Editing a nanobody against a Pneumocystis deaminase domain

The nanobody covered a largely helical patch, edged by loops, on a CMP/dCMP-type deaminase domain-containing protein from Pneumocystis. Nothing was measured at the bench, and every structure and effect described here was computed. Residues were numbered sequentially along each chain, without an antibody numbering scheme.

Target sequence: MNQQTDEYFMKEAIKEANKCTPTKKAFCVGAVIVKNGKIESRGFSRELPNNTHAEECALMKLPDIKIAISAEMYTTMEPCSIRLSGKLPCVNRIIYSGIKRVVFGVKEPNTFVKCTGMSTLRKHGIEVKFIQKMEKECLNIAQQGHS

Starting nanobody: QVQLQESGGGLVQAGGSLTLSCAVSGLTLDEYLFGWFRQAPGKEREFVAAIIWFHGRTYYTDSVKGRFTISRDNAKNTVFLQMNSLKPEDTAVYYCAALSVYYLIDFDDPDYYAYWGQGTQVTVSS

This is the structural model for those sequences.
Amino acid sequence: MNQQTDEYFMKEAIKEANKCTPTKKAFCVGAVIVKNGKIESRGFSRELPNNTHAEECALMKLPDIKIAISAEMYTTMEPCSIRLSGKLPCVNRIIYSGIKRVVFGVKEPNTFVKCTGMSTLRKHGIEVKFIQKMEKECLNIAQQGHS
Amino acid sequence: QVQLQESGGGLVQAGGSLTLSCAVSGLTLDEYLFGWFRQAPGKEREFVAAIIWFHGRTYYTDSVKGRFTISRDNAKNTVFLQMNSLKPEDTAVYYCAALSVYYLIDFDDPDYYAYWGQGTQVTVSS
């Protein structure tokens, strides 16, 4: 844990994103959950059934959900704040889990002006950081298969 | 049967302190956020404070930050609101309410809370 940087853990999230099967209609996203400098769980887009997001997968794969309390999440793309029917938004799952800090690599593409994952998380007292220097890499990975 | 019972209200002088309690039964507490709301005569019910039972994260409206503390006691299935440095403007009926974690984004909107207590009066004299 000690001496590791946000860039190191974002690279681990990028490794997860590269495991996604690219599709024309969805982003390839990776996430890791870190506590005390140790990766406790990993996830990537659609890793689990029912069109799961990377953040959701990382949370669901924790051996004990209590590990998420005061943990940090690194995700290659800003968590979504809006779901249309039936499913919890990723930000809701993050808030409920007790994660204290979220670091992301690329902002959600600008389709919504009123509501973003960042502002929702901050309203709930979660620290949010954008690693701009890694944005191009995270975006390129997210858009694999969109050609 | 879900029940939320507030207690601890009363009359107190400005600058004084009061502790409200909300005993909860009939719910799986880890699936809820618990909030305190207050309503002064002629005003709408307003959000005061909330706590997510599972991990204890708290929320406060700006006017009470630093003066009020929400907490819970797992052994007693009870939510508390410690009110310090009370002002006449804090005079209201205080309500305990429960919100499903499904609606956590809407924690400050009373319309999303499924269960409510009957309220307890707090009166702060100058």

The nanobody's CDR2 lay against target Ile65, Lys66, Ile69 and Tyr96, while CDR3 spanned target Leu88, Ile95, Tyr96, Thr120, Lys123 and His124. Each round edited the baseline, the best design up to that point.

Round 1 made p.Tyr103Phe at a CDR3 residue that only grazed target Asn92. Predicted affinity was essentially preserved, and the baseline stood. Phenylalanine grazed the same residue, suggesting that the hydroxyl contributed little.

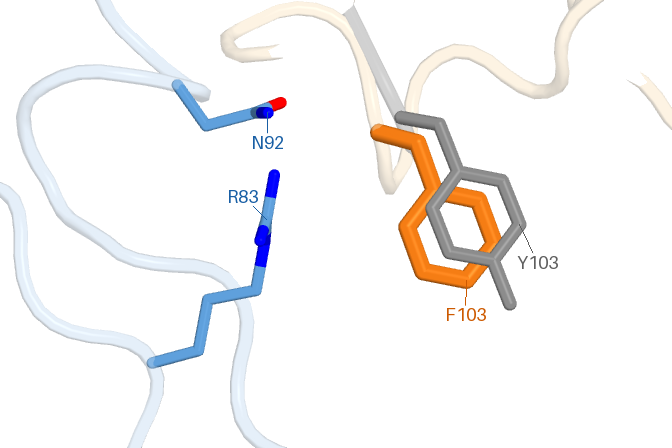
The p.Tyr103Phe edit near target Arg83 and Asn92, with the old side chain gray, the new one orange and target residues blue. In every panel, a dashed line is a polar contact in that particular model; the description keeps to bonds found in a majority of the models.

Round 2 tried p.Phe54Leu + p.Phe107Leu. In CDR2, Phe54 had rested against target Ile65, Lys66, Ile69 and Tyr96, and in CDR3, Phe107 against target Lys123 and His124. Modelled binding dropped sharply, and the variant could not be placed reliably. Leucine is hydrophobic but lacks a broad, flat face, which may have mattered at either site.

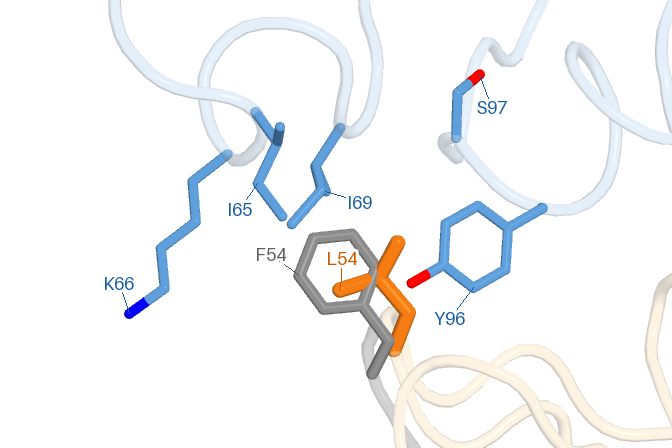
The p.Phe54Leu edit beside target Ile65, Lys66, Ile69 and Tyr96.

Round 3 combined p.His55Thr + p.Tyr103Leu + p.Leu104Trp. His55 had touched target Ile69 and Gly98 and hydrogen-bonded to the backbone of target Ile95 and Tyr96. Tyr103 was marginal, while Leu104 lay on target Ile95 and Tyr96, its backbone bonded to target His124. This variant was predicted to bind far worse, with no dependable pose. Lost histidine bonds or crowding by tryptophan were plausible but inseparable causes.

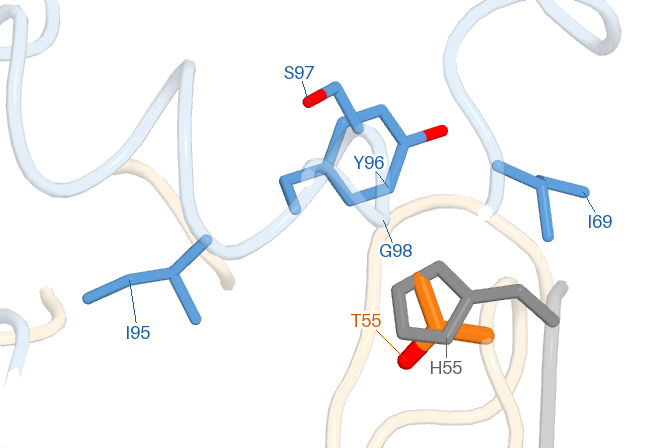
The p.His55Thr edit among target Ile69, Ile95, Tyr96 and Gly98.

Round 4 paired p.Tyr59Leu + p.Leu104Asp, replacing a CDR2 ring that leaned on target His124 and the leucine over target Ile95 and Tyr96. The computed verdict was improved binding, and both edits entered the baseline. Leu59 still met target His124, whereas Asp104 gave up the leucine's contacts and bonded through its backbone to target Tyr96. That tyrosine gained contact with nanobody Ile52 and the His55 side chain, but lost Phe54 and its hydrogen bonds with Asp30 and His55. Nanobody Arg57 gained a bond to the backbone of target Gly98. With so much rearranged, neither edit could be credited alone.

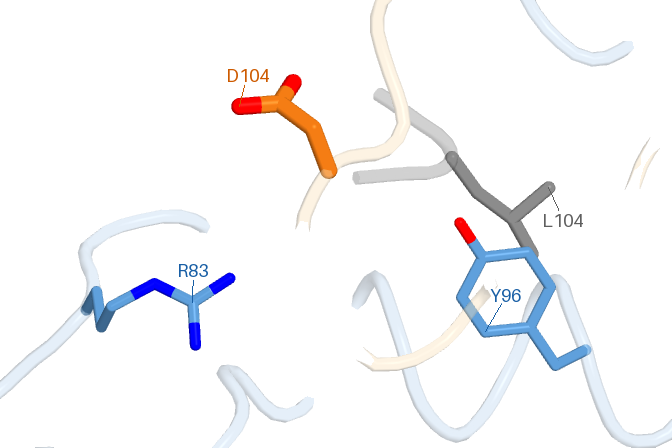
The p.Leu104Asp edit near target Arg83 and Tyr96, with the old binder laid onto the new pose.

Round 5 made p.Val101Ser, where the CDR3 valine had pressed against target Tyr96. Predicted affinity climbed, and the serine was carried forward. It only brushed the tyrosine, and nanobody Ile105 lost contact with target Thr120. These losses did not explain the gain, although a smaller side chain may have let the loop settle more comfortably.

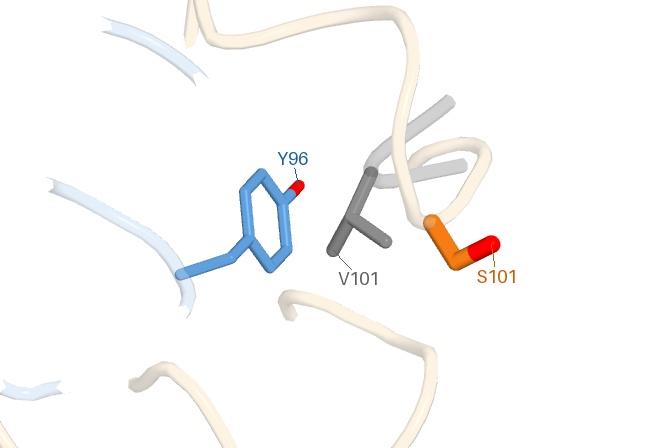
The p.Val101Ser edit beside target Tyr96.

Round 6 tried p.Leu33Tyr + p.Arg57Val + p.Asp108Phe. Leu33, in CDR1, had skimmed target Tyr96. Arg57 had bonded to the backbone of target Gly98 and Ile99 and touched target Ile126, and Asp108 had formed a salt bridge with target Lys123. Modelled binding fell steeply, leaving no credible pose. Neither valine nor phenylalanine could reproduce those polar interactions, a likely contributor.

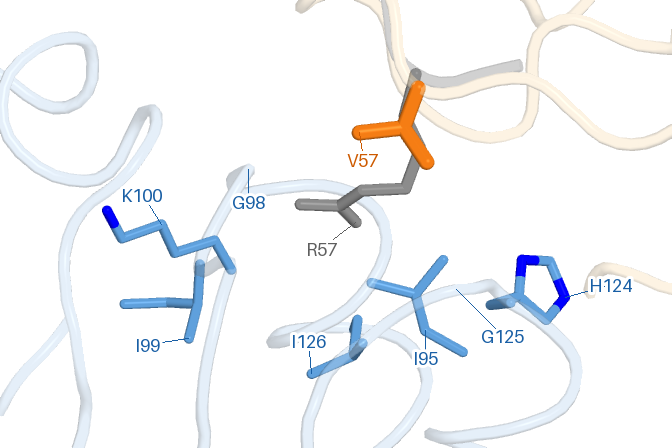
The p.Arg57Val edit near target Gly98, Ile99 and Ile126, with the variant laid onto the earlier design's pose.

Round 7 joined p.Phe54Met + p.Tyr103Trp. Phe54 then contacted target Ile65, Lys66, Ile69 and Ser97, while Tyr103 lay on target Leu88, its backbone bonded to target Arg83 and Asn92. The variant was expected to bind much worse, and its placement was uncertain. Flexible methionine may have been a poor substitute for a rigid ring, or tryptophan too bulky.

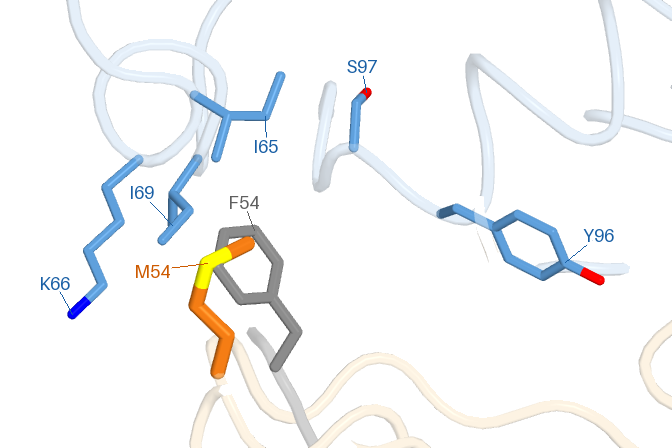
The p.Phe54Met edit beside target Ile65, Lys66, Ile69 and Ser97.

Round 8 introduced p.Leu99Ala + p.Ser101Phe at CDR3 positions that both lightly touched target Tyr96. The predicted verdict was reduced binding, so the baseline remained. Ala99 made no lasting contact, while Phe101 settled on target Ile95 and Tyr96 and bonded through its backbone to target Asn92. Target Tyr96 regained nanobody Phe54 and the His55 bond but lost Ile52, Asp104 and Ile105. The new ring may have displaced useful neighbours, or the alanine weakened the loop's support.

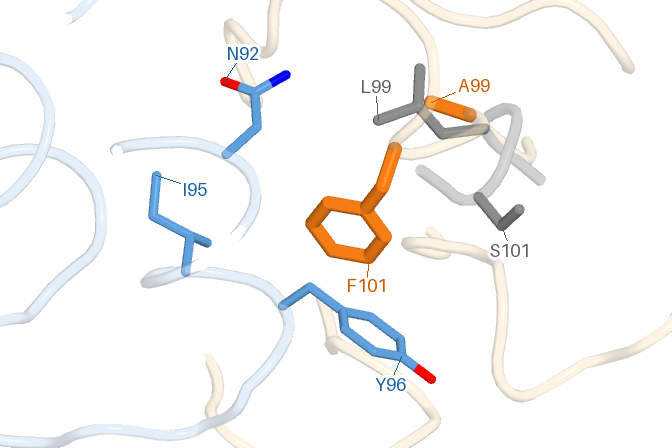
The p.Ser101Phe and p.Leu99Ala edits near target Asn92, Ile95 and Tyr96.

Round 9 made p.Phe54Leu + p.Tyr103Lys + p.Asp108Ser, altering the ring beside target Ile65 and Ile69, the ring on target Leu88 and the partner of target Lys123. Predicted affinity plunged, and no trustworthy pose emerged. Besides removing both rings and a salt bridge, the edits brought a positive charge near target Arg83, and any of these changes could have hurt.

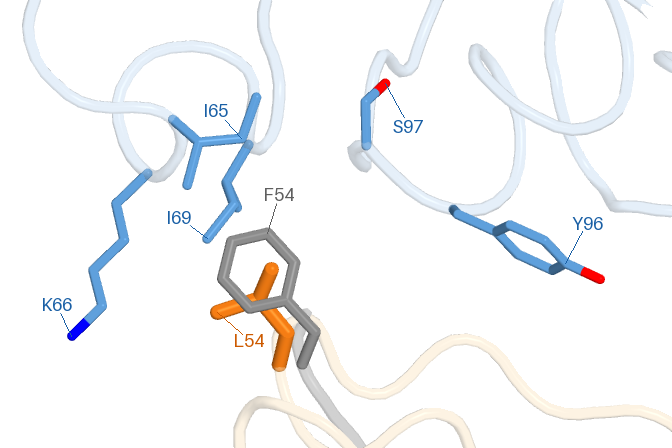
The p.Phe54Leu edit near target Ile65, Lys66, Ile69 and Ser97.

Round 10 tried p.Asp104Leu, restoring the original residue where aspartate had offered a backbone bond to target Tyr96. Modelled binding rose, and this became the baseline. Leu104 nestled against target Asn92, Ile95 and Tyr96, with backbone bonds to target Asn92 and His124. Nanobody Asp30, Phe54 and His55 recovered their interactions with target Tyr96, although Ile52 left it and Phe54 left target Ile65 and Ser97. Leucine probably suited this hydrophobic surface better than a charge did, so the gain in round 4 may have come from Leu59 or depended on Val101.

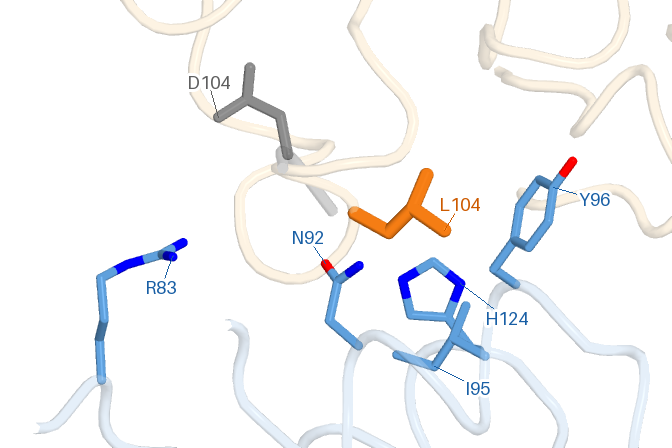
The p.Asp104Leu edit among target Asn92, Ile95, Tyr96 and His124.

Round 11 made p.Arg57Lys, where the CDR2 arginine had lain on target Gly98 and bonded to the backbone of target Gly98 and Ile99. The variant was predicted to bind far worse and had no reliable pose. Since the charge was retained, arginine's reach and its planar array of hydrogen-bond donors were probably what mattered.

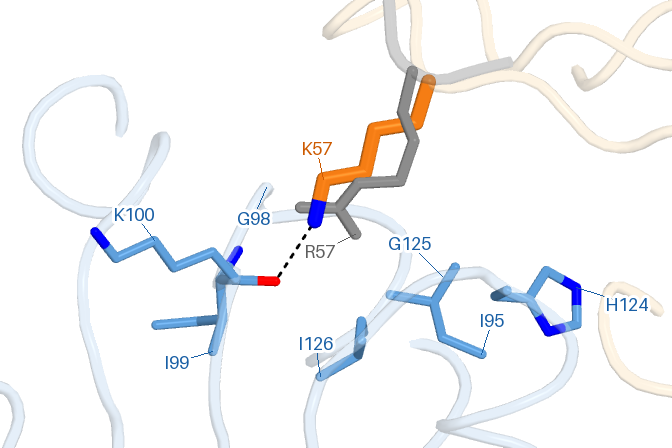
The p.Arg57Lys edit near target Gly98, Ile99 and Ile126.

Round 12 combined p.Phe54Ile + p.His55Val + p.Ser101Asn. Phe54 had contacted target Lys66, Ile69 and Tyr96, His55 had bonded to the backbone of target Ile95 and Tyr96, and Ser101 had met target Asn92 and Tyr96. The computed verdict was greatly reduced binding, with the arrangement unresolved. Branched aliphatic residues could supply neither the ring surfaces nor the histidine's bonds, though the asparagine might also have contributed.

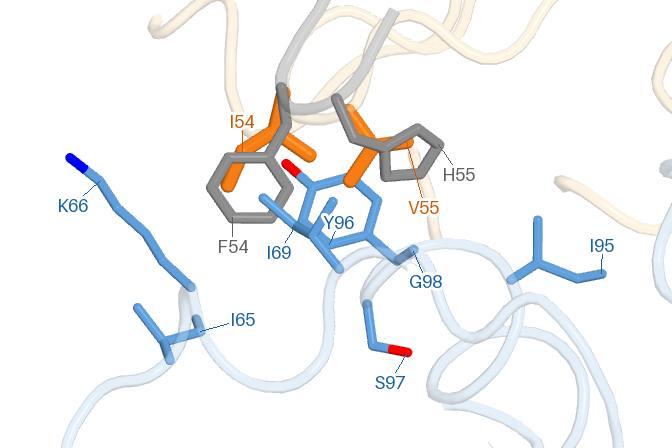
The p.His55Val and p.Phe54Ile edits near target Lys66, Ile69, Ile95 and Tyr96.

Round 13 introduced p.Phe54Glu + p.Phe107Gln, exchanging rings that lay beside target Lys66 and Lys123, respectively. Expected affinity fell heavily, and the variant found no convincing position. Any attraction between glutamate and lysine apparently failed to offset the lost nonpolar contact.

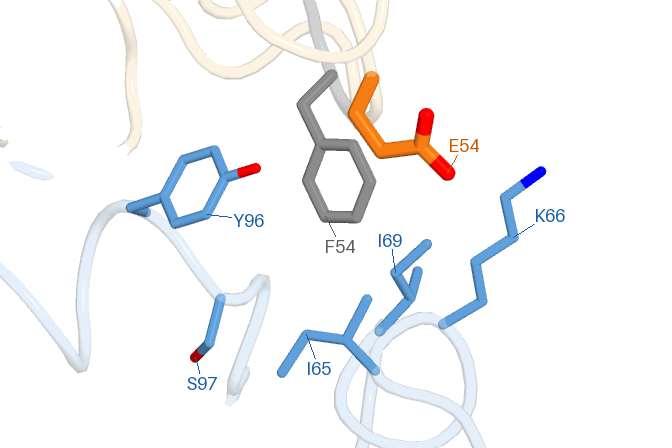
The p.Phe54Glu edit beside target Lys66, Ile69 and Tyr96.

Round 14 tried p.Ile52Phe + p.Phe107Trp. Ile52, in CDR2, had just reached target Ile95 and His124, while Phe107 rested on target Lys123 and His124. Modelled binding dropped severely, without a dependable pose. Both side chains had grown, which suggested crowding around target His124.

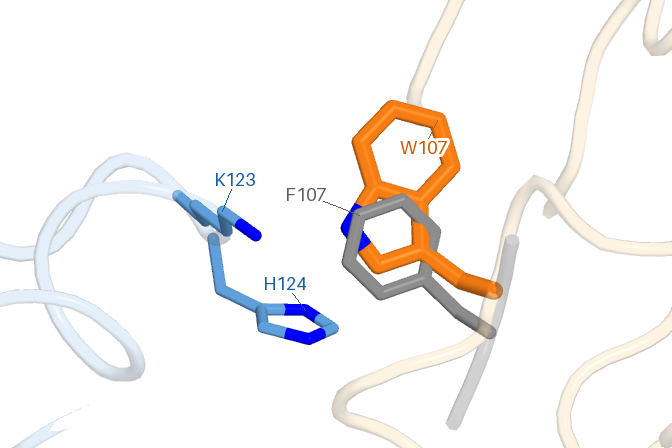
The p.Phe107Trp edit beside target Lys123 and His124.

Round 15 made p.Phe54Leu alone, at the ring spanning target Lys66, Ile69 and Tyr96. This variant was predicted to bind much worse. Leucine kept only target Tyr96, and a new contact between nanobody Arg57 and target Ile126 did not compensate. The full ring seemed necessary to bridge this patch, consistent with every earlier replacement of Phe54.

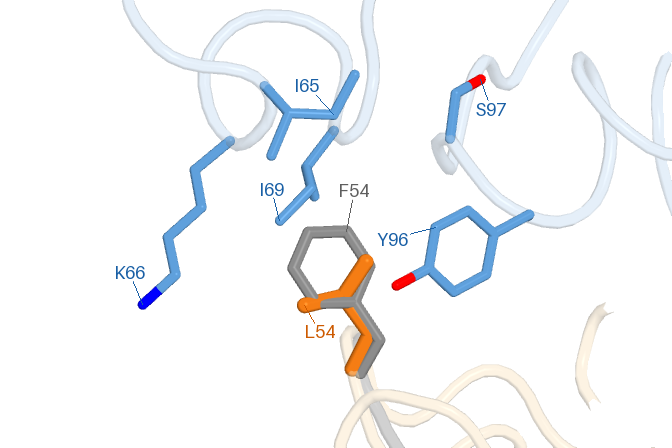
The p.Phe54Leu edit among target Lys66, Ile69 and Tyr96.

Round 16 joined p.Glu31Leu + p.Leu59Ile + p.Tyr102Asp. Glu31, in CDR1, had no persistent contact, Leu59 touched target His124, and Tyr102, in CDR3, touched target Leu88. The predicted verdict was improved binding, and all three edits were kept. Leu31 grazed target Tyr96, Ile59 retained target His124, and Asp102 stayed on target Leu88 while adding a backbone bond to target Arg83. Nanobody Ile105 lost a backbone bond to target Asn92. A negative charge near the arginine may have helped, but no edit was isolated.

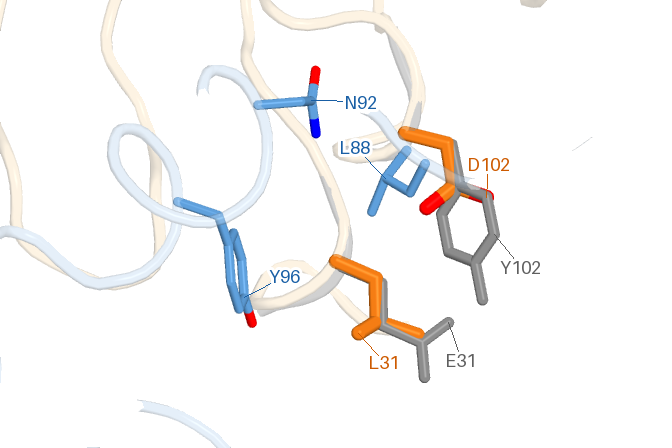
The p.Tyr102Asp and p.Glu31Leu edits near target Leu88, Asn92 and Tyr96.

That design, p.Glu31Leu + p.Tyr59Ile + p.Val101Ser + p.Tyr102Asp relative to the start, was the best overall, with far better predicted binding and a confidently modelled interface.

Final nanobody: QVQLQESGGGLVQAGGSLTLSCAVSGLTLDLYLFGWFRQAPGKEREFVAAIIWFHGRTIYTDSVKGRFTISRDNAKNTVFLQMNSLKPEDTAVYYCAALSSDYLIDFDDPDYYAYWGQGTQVTVSS

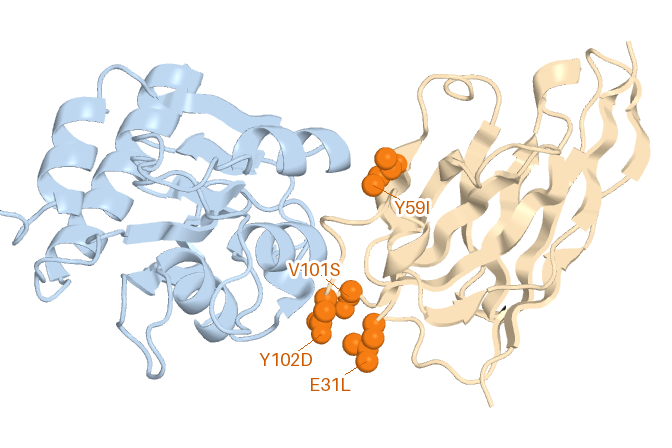
The whole final complex, with the target pale blue, the binder pale orange and side chains that differ from the start as orange spheres.

The predictions favored a binder built around target Tyr96 and His124. In CDR2, they favored phenylalanine at 54 across target Lys66, Ile69 and Tyr96, and arginine at 57 against the backbone of target Gly98 and Ile99. In CDR3, they favored a small serine at 101 and leucine at 104 over target Ile95 and Tyr96. Evidence for keeping nanobody His55 as a hydrogen-bonding partner and Phe107 on target Lys123 and His124 came only from combined edits, as did support for an aliphatic residue at 59 and aspartate at 102. The changes to avoid were loss of the ring at 54, even lysine at 57 and, less certainly, added bulk at 52, 101 or 107.